User: The target is RES domain protein.
Target sequence: MASAKAAEFTIYRMHSSAFAASDSTGAMRAPGRWHSQGTRVVYAAEHISLALLETLIHAGGRKLPPRSLTSITVPATVMVETSKWLDDPASRAFGDLWVKSARTAILRVPSIAVNKLEDNFVLNPAHPDFHKIRFNKPEPFALDPRYLTL
Starting nanobody: QVQLVESGGGLVQPGGSLRLSCAASGFTFRKYEMAWFRQAPGKEREGVSWLPPGTDYSTYVDSVKDRFTISRHNANNTVYLQMNMLKPEDTAIYYCAAGNLDNPKVPRGSYEYWGQGTQVTVSS

The predicted pose of the binder on its target:
Amino acid sequence: MASAKAAEFTIYRMHSSAFAASDSTGAMRAPGRWHSQGTRVVYAAEHISLALLETLIHAGGRKLPPRSLTSITVPATVMVETSKWLDDPASRAFGDLWVKSARTAILRVPSIAVNKLEDNFVLNPAHPDFHKIRFNKPEPFALDPRYLTL
Amino acid sequence: QVQLVESGGGLVQPGGSLRLSCAASGFTFRKYEMAWFRQAPGKEREGVSWLPPGTDYSTYVDSVKDRFTISRHNANNTVYLQMNMLKPEDTAIYYCAAGNLDNPKVPRGSYEYWGQGTQVTVSS
């Protein structure tokens, strides 16, 4: 009998249509909550709606270049490490050490955008298991113009 | 010369608690990431908990995060794993591991030193 807890799952990344979902160039150029500038990571969200919300928060009311949405399939064999909420700069320092260690490919972290009730995911492109993560075909994502007036 | 020695394993009923200890010697303890791993019969060894150097924050595999606590006592070179609300699925040999992230001779994702392991059995 297969274990009920060992199943693959899907996470979501909203990203510039100019880049593949697996591209870490943006993280290289700017820090995030869980990484310093120059550290290569890929961020994803537990839900499409969370990926959208995080995108809108980052945009801060500015119009965005075209977006794509990519579903990401995580096989059961890829280990997911879980972290509790940390504030800056501790979260950034921790993420940098986590990337350097290459001990796991995926770090699950609480999302402050939803009061830590849902999670975001940080993916380490340098981890050997990163190649097992399936980035599905990106689909163009039209942003509702009403988002600019929120 | 370099040793990691686990202790504190044993037989415990479901819902019980155990505290594992890992005594370290032969290296500069506080510069190391310390970790606990476990291997259940017929399964691959898996990470359980991690404590990076230079931070007070720990991480856990999802199945144990509200039940297990890793801690480090630099003065006596010892790492602990407090295990509460134990379940039969926690039955495994538990290993302590240490790695120095700044050592270029050790492949990333690997640990330089491993203990011999201590058996934890959760059974009614």

Expert: The structures and binding effects discussed here all come from computation, not measurement.

User: Numbering the nanobody sequentially, how is predicted binding affected by W50R?

Expert: Very negatively. Binder Trp50, in CDR2, lies against target Met79, Glu81, Arg103 and Thr104, while the mutant has no reliable placement. Arginine probably cannot replace the broad ring, and would bring positive charge near Arg103.

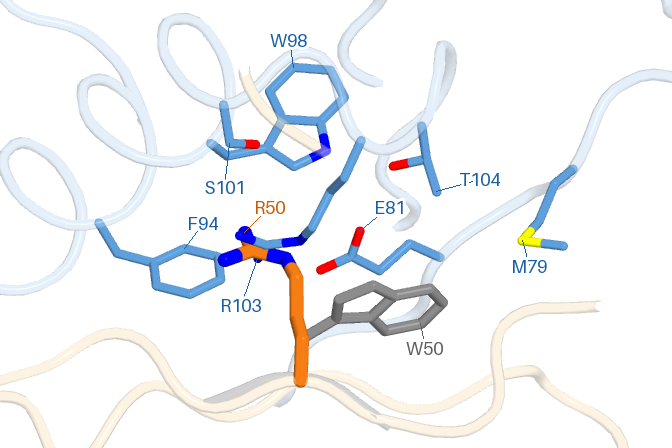
W50R near target Met79, Glu81, Arg103 and Thr104, with the old side chain gray, the new one orange and target residues blue. Throughout, dashed lines are the polar contacts of just the one model drawn; only those that persist from model to model count as bonds in the text.

User: Is modelled binding preserved, improved or reduced following L101R?

Expert: Greatly reduced. Binder Leu101, in CDR3, rests on target Lys100 and Ser101. With arginine, no convincing complex forms, perhaps because a long, charged side chain suits this spot poorly.

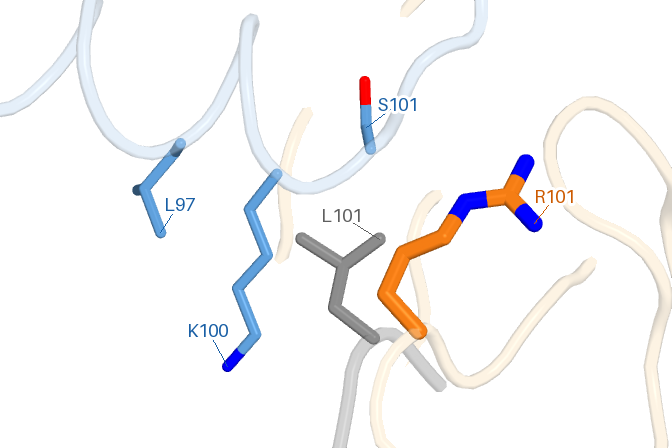
L101R with target Leu97, Lys100 and Ser101.

User: Would the Y111V mutant outcompete the running best?

Expert: No, it is predicted to lose badly. Binder Tyr111, in CDR3, only grazes target Arg103, yet valine leaves the binding arrangement uncertain. So slight a contact doesn't explain the loss; the ring may support the loop's shape.

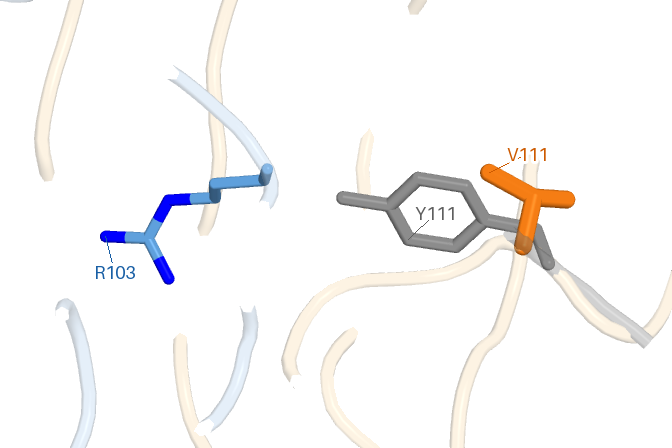
Y111V with target Arg103.

User: Does the Y57H mutant gain or lose predicted affinity?

Expert: It gains, and becomes the running best. Binder Tyr57, in CDR2, lies along target Lys84, Leu86 and Ala90. Histidine instead meets Trp34, Trp85 and Phe94 and hydrogen-bonds to Ser83, so a smaller polar ring seems to fit better. Binder Lys65 also gains a backbone hydrogen bond to target Lys84, while binder Glu33 stops packing against target Arg103.

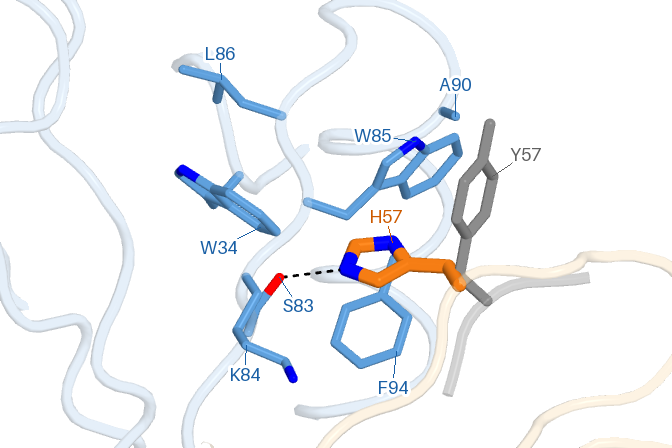
Y57H with target Trp34, Ser83, Lys84, Trp85, Leu86, Ala90 and Phe94.

User: Would P52R tighten or loosen the modelled grip?

Expert: Loosen it sharply. Binder Pro52, in CDR2, sits against target Phe94, and the mutant finds no dependable position. Arginine likely spoils a compact nonpolar contact and removes proline's restraint on the loop.

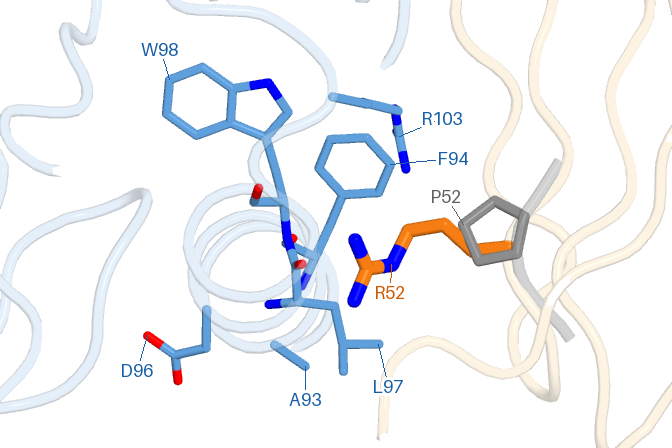
P52R with target Phe94, Leu97 and Trp98.

User: Would swapping the running best for the D102E mutant improve our hit?

Expert: No, it is predicted to be a lateral change, so aspartate stays. Binder Asp102, in CDR3, forms a salt bridge with target Lys100, whereas the longer glutamate makes no lasting contact. That bridge appears dispensable.

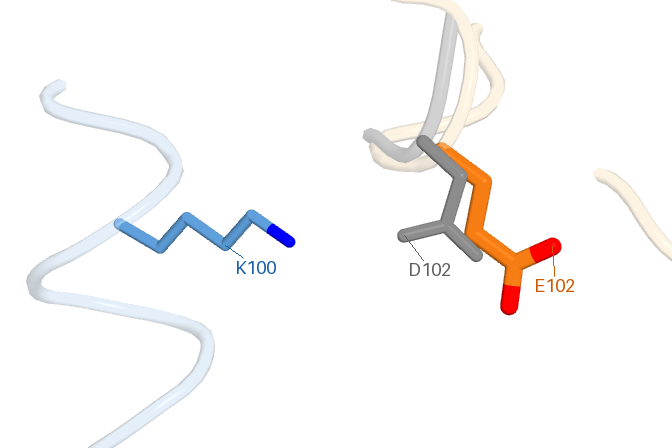
D102E with target Lys100.

User: How is computed binding affected by T55S?

Expert: Positively, and the change is carried forward. Binder Thr55, in CDR2, brushes target Trp85, while serine has no persistent contact. Binder His57 trades target Trp34 and Trp85 for Leu86, and binder Lys65 loses its backbone bond to target Lys84. These contacts don't clearly explain the gain, though dropping a methyl group may let the loop settle differently.

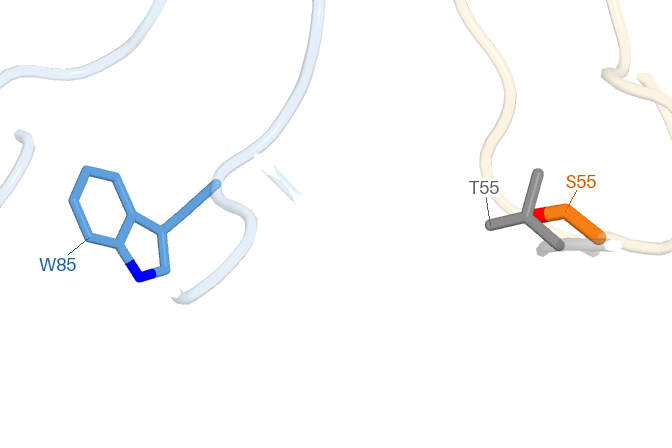
T55S with target Trp85.

User: Is predicted binding preserved, improved or reduced following G109L?

Expert: Reduced. Binder Gly109, in CDR3, makes a backbone-to-backbone hydrogen bond with target Ser101. Leucine loses it and only skims Ser101 and Arg103. Binder Leu101 also leaves target Ser101, and binder Asp102 loses its salt bridge to target Lys100. A side chain here probably obstructs the backbones' close approach.

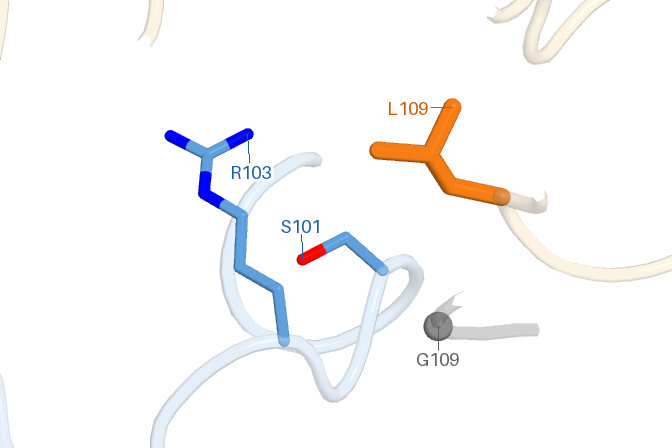
G109L with target Ser101 and Arg103.

User: Would the T59K mutant outcompete the running best?

Expert: No, it is expected to fall far behind. Binder Thr59, in CDR2, hydrogen-bonds to target Glu81 and nestles among Glu81, Thr82, Ser83 and Phe94. Lysine could in principle pair with Glu81, but no credible complex emerges, suggesting that it is too long for the site.

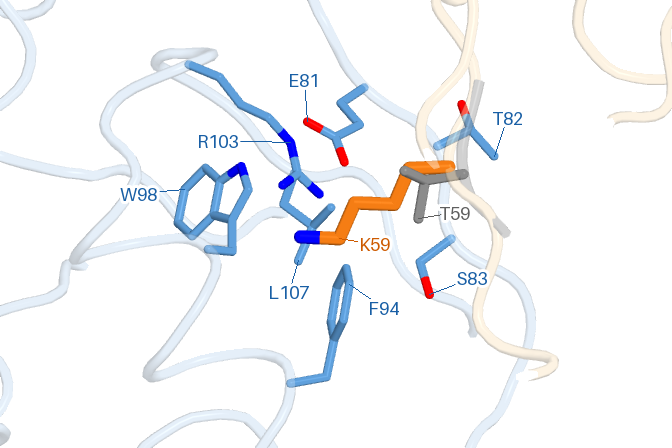
T59K with target Glu81, Thr82, Ser83 and Phe94.

User: Does the L101Y mutant gain or lose modelled affinity?

Expert: It loses a great deal. In the running best, binder Leu101 touches target Leu97 and Ser101. Tyrosine keeps both and adds a hydrogen bond to Arg103, so the contacts don't account for the loss. The larger, more rigid ring may be awkward to accommodate.

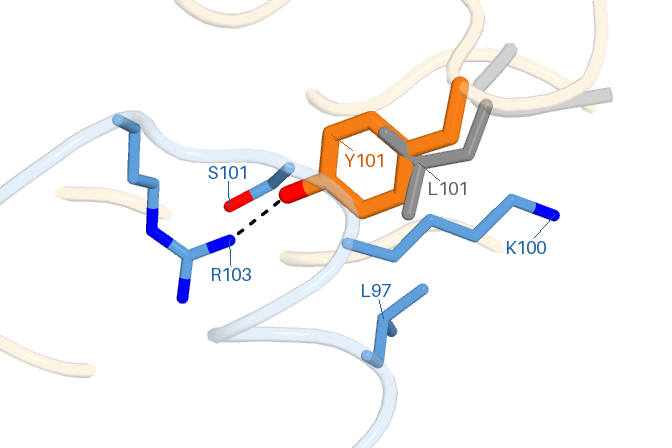
L101Y with target Leu97, Lys100, Ser101 and Arg103.

User: Would Y111A tighten or loosen the predicted grip?

Expert: Loosen it severely. Binder Tyr111 has only its glancing contact with target Arg103, but alanine, like valine, leaves the nanobody without a clear placement. This again hints at a structural role for the ring.

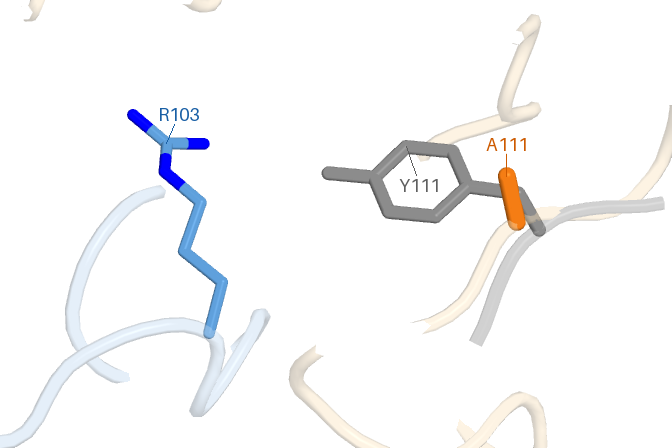
Y111A with target Arg103.

User: Would switching to the T59I mutant improve our hit?

Expert: No, a major setback is predicted, with no trustworthy complex. Isoleucine is branched like binder Thr59, but is bulkier and lacks the hydroxyl that can bond to target Glu81. Either difference could matter in the niche beside target Thr82, Ser83 and Phe94.

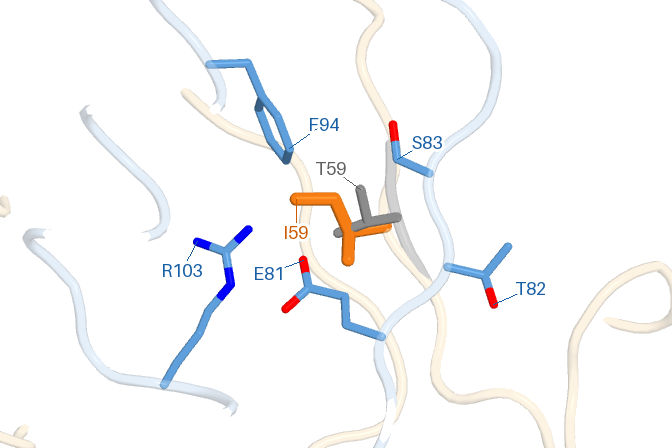
T59I with target Glu81, Thr82, Ser83 and Phe94.

User: How is modelled binding affected by G99K?

Expert: Positively, making this the running best. Binder Gly99, in CDR3, has no stable target contact. Lysine reaches target Ser101, lying against it and hydrogen-bonding to both its side chain and backbone. Binder Glu33 also gains a hydrogen bond to target Ser101 and packs against Arg103 again. The long hydrogen-bond donor seems to complete a polar network.

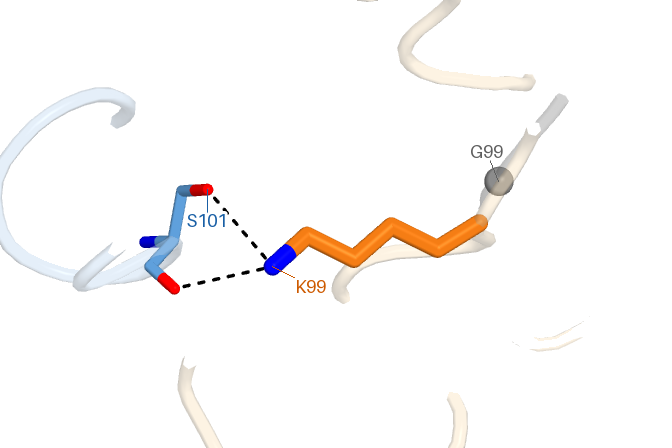
G99K with target Ser101.

User: Is computed binding preserved, improved or reduced following H57D?

Expert: Heavily reduced. Binder His57 hydrogen-bonds to target Ser83 and leans on Leu86 and Phe94, while the aspartate mutant docks without conviction. Tyrosine and histidine both offer a ring, and a small charged group probably suits these nonpolar neighbours poorly.

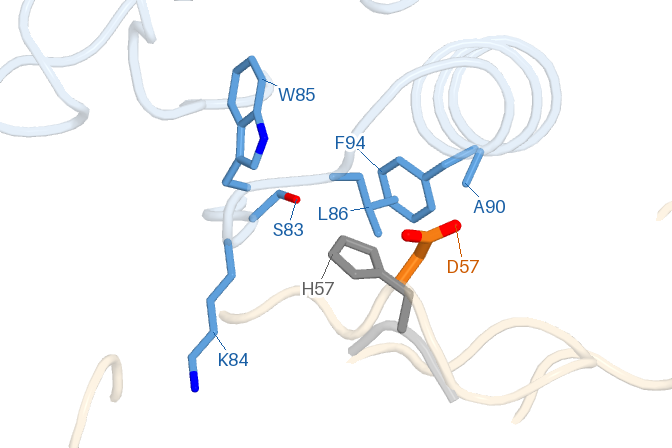
H57D with target Ser83, Leu86 and Phe94.

User: Would the T59R mutant outcompete the running best?

Expert: No, it is predicted to lose by a wide margin. Binder Thr59's fit against target Glu81, Thr82, Ser83 and Phe94 gives way to an ill-defined complex. Arginine, lysine and isoleucine are all larger than threonine, which points to limited room.

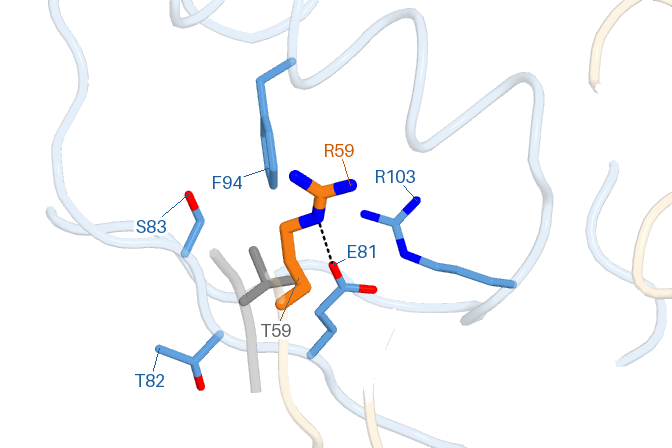
T59R with target Glu81, Thr82, Ser83 and Phe94.

User: Does the G109K mutant gain or lose predicted affinity?

Expert: It loses substantially. Lysine reaches target Pro128 but gives up binder Gly109's backbone bond to target Ser101, and binder Lys99 no longer packs against that serine. As with leucine, adding a side chain appears to disturb the fit around Ser101.

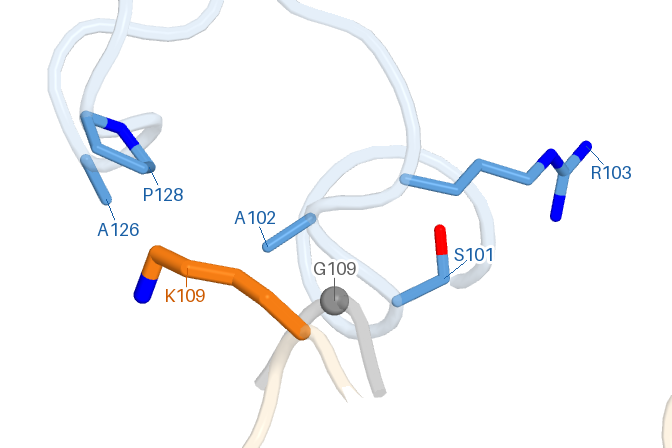
G109K with target Ser101, Arg103 and Pro128.

User: Would Y111W tighten or loosen the modelled grip?

Expert: Neither, likely, so tyrosine stays. Binder Tyr111 now lightly touches target Ser101 and Arg103, and tryptophan brushes only Arg103. Its tolerance, unlike valine's or alanine's, suggests that a large aromatic ring matters more than direct contact.

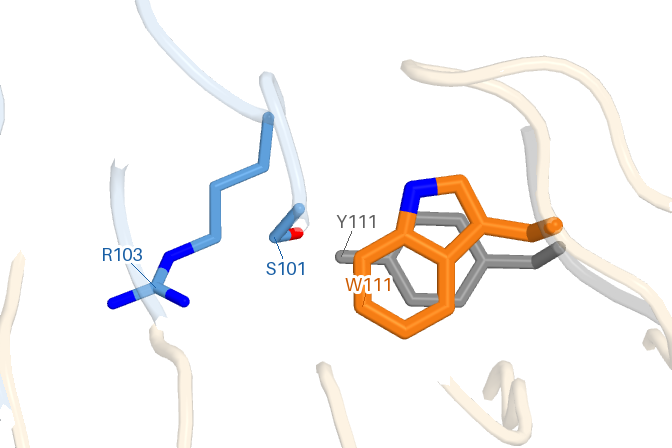
Y111W with target Ser101 and Arg103.

User: Would switching to the L101S mutant improve our hit?

Expert: No, it is a large predicted setback. Binder Leu101 now covers target Leu97, Lys100 and Ser101, and serine holds none of them. Binder Lys99 loses its bond to target Ser101's backbone, and binder Glu33 loses its bond to Ser101 and its packing against Arg103. Leucine's medium-sized nonpolar side chain may brace this network in a way serine, tyrosine and arginine cannot.

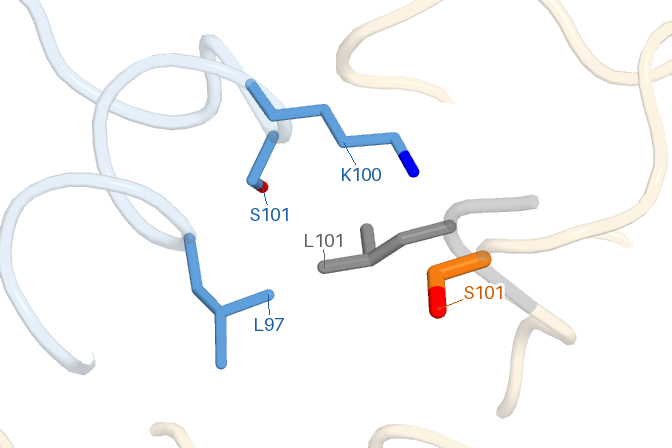
L101S with target Leu97, Lys100 and Ser101.

User: Which design is best overall?

Expert: The one carrying Y57H, T55S and G99K. It is predicted to bind far better than the start, with a confidently modelled interface.
Final sequence: QVQLVESGGGLVQPGGSLRLSCAASGFTFRKYEMAWFRQAPGKEREGVSWLPPGSDHSTYVDSVKDRFTISRHNANNTVYLQMNMLKPEDTAIYYCAAKNLDNPKVPRGSYEYWGQGTQVTVSS

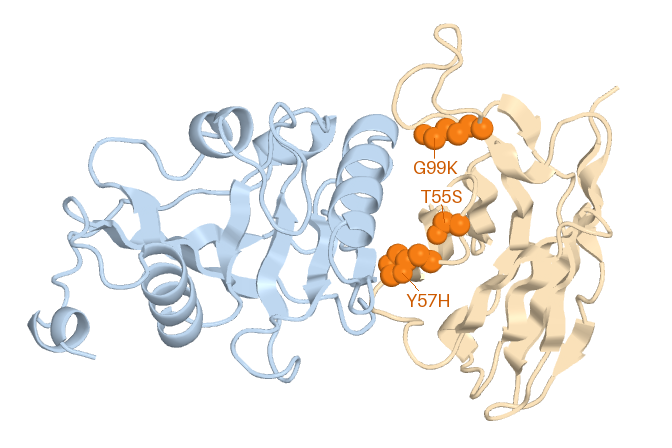
The whole final complex, with the target pale blue, the binder pale orange and side chains that differ from the start as orange spheres.

User: What does this target want from a binder?

Expert: The predictions favor covering two patches. For target Met79 to Leu86, with nearby Phe94, they favor the binder's broad Trp50, compact Pro52, small hydroxyl-bearing Thr59 and a polar ring in His57, with serine preferred to threonine at 55. Binder framework residues Tyr60, Val61, Asp62 and Lys65 also contact this patch, though they are untested.

For target Leu97 to Arg103, they favor hydrogen bonds to Ser101 from binder Lys99, Glu33 and the backbone of Gly109, supported by nonpolar Leu101 and a large aromatic at 111. Binder Glu33 also forms a salt bridge with target Arg103, and binder Arg108 bonds to target Val99's backbone. Binder position 102 accepts either acidic residue.

On the binder, the predictions argue against arginine at 50 or 52, aspartate at 57, larger residues at 59, a side chain at 109, a small residue at 111, and replacing Leu101 with something charged, aromatic or small and polar.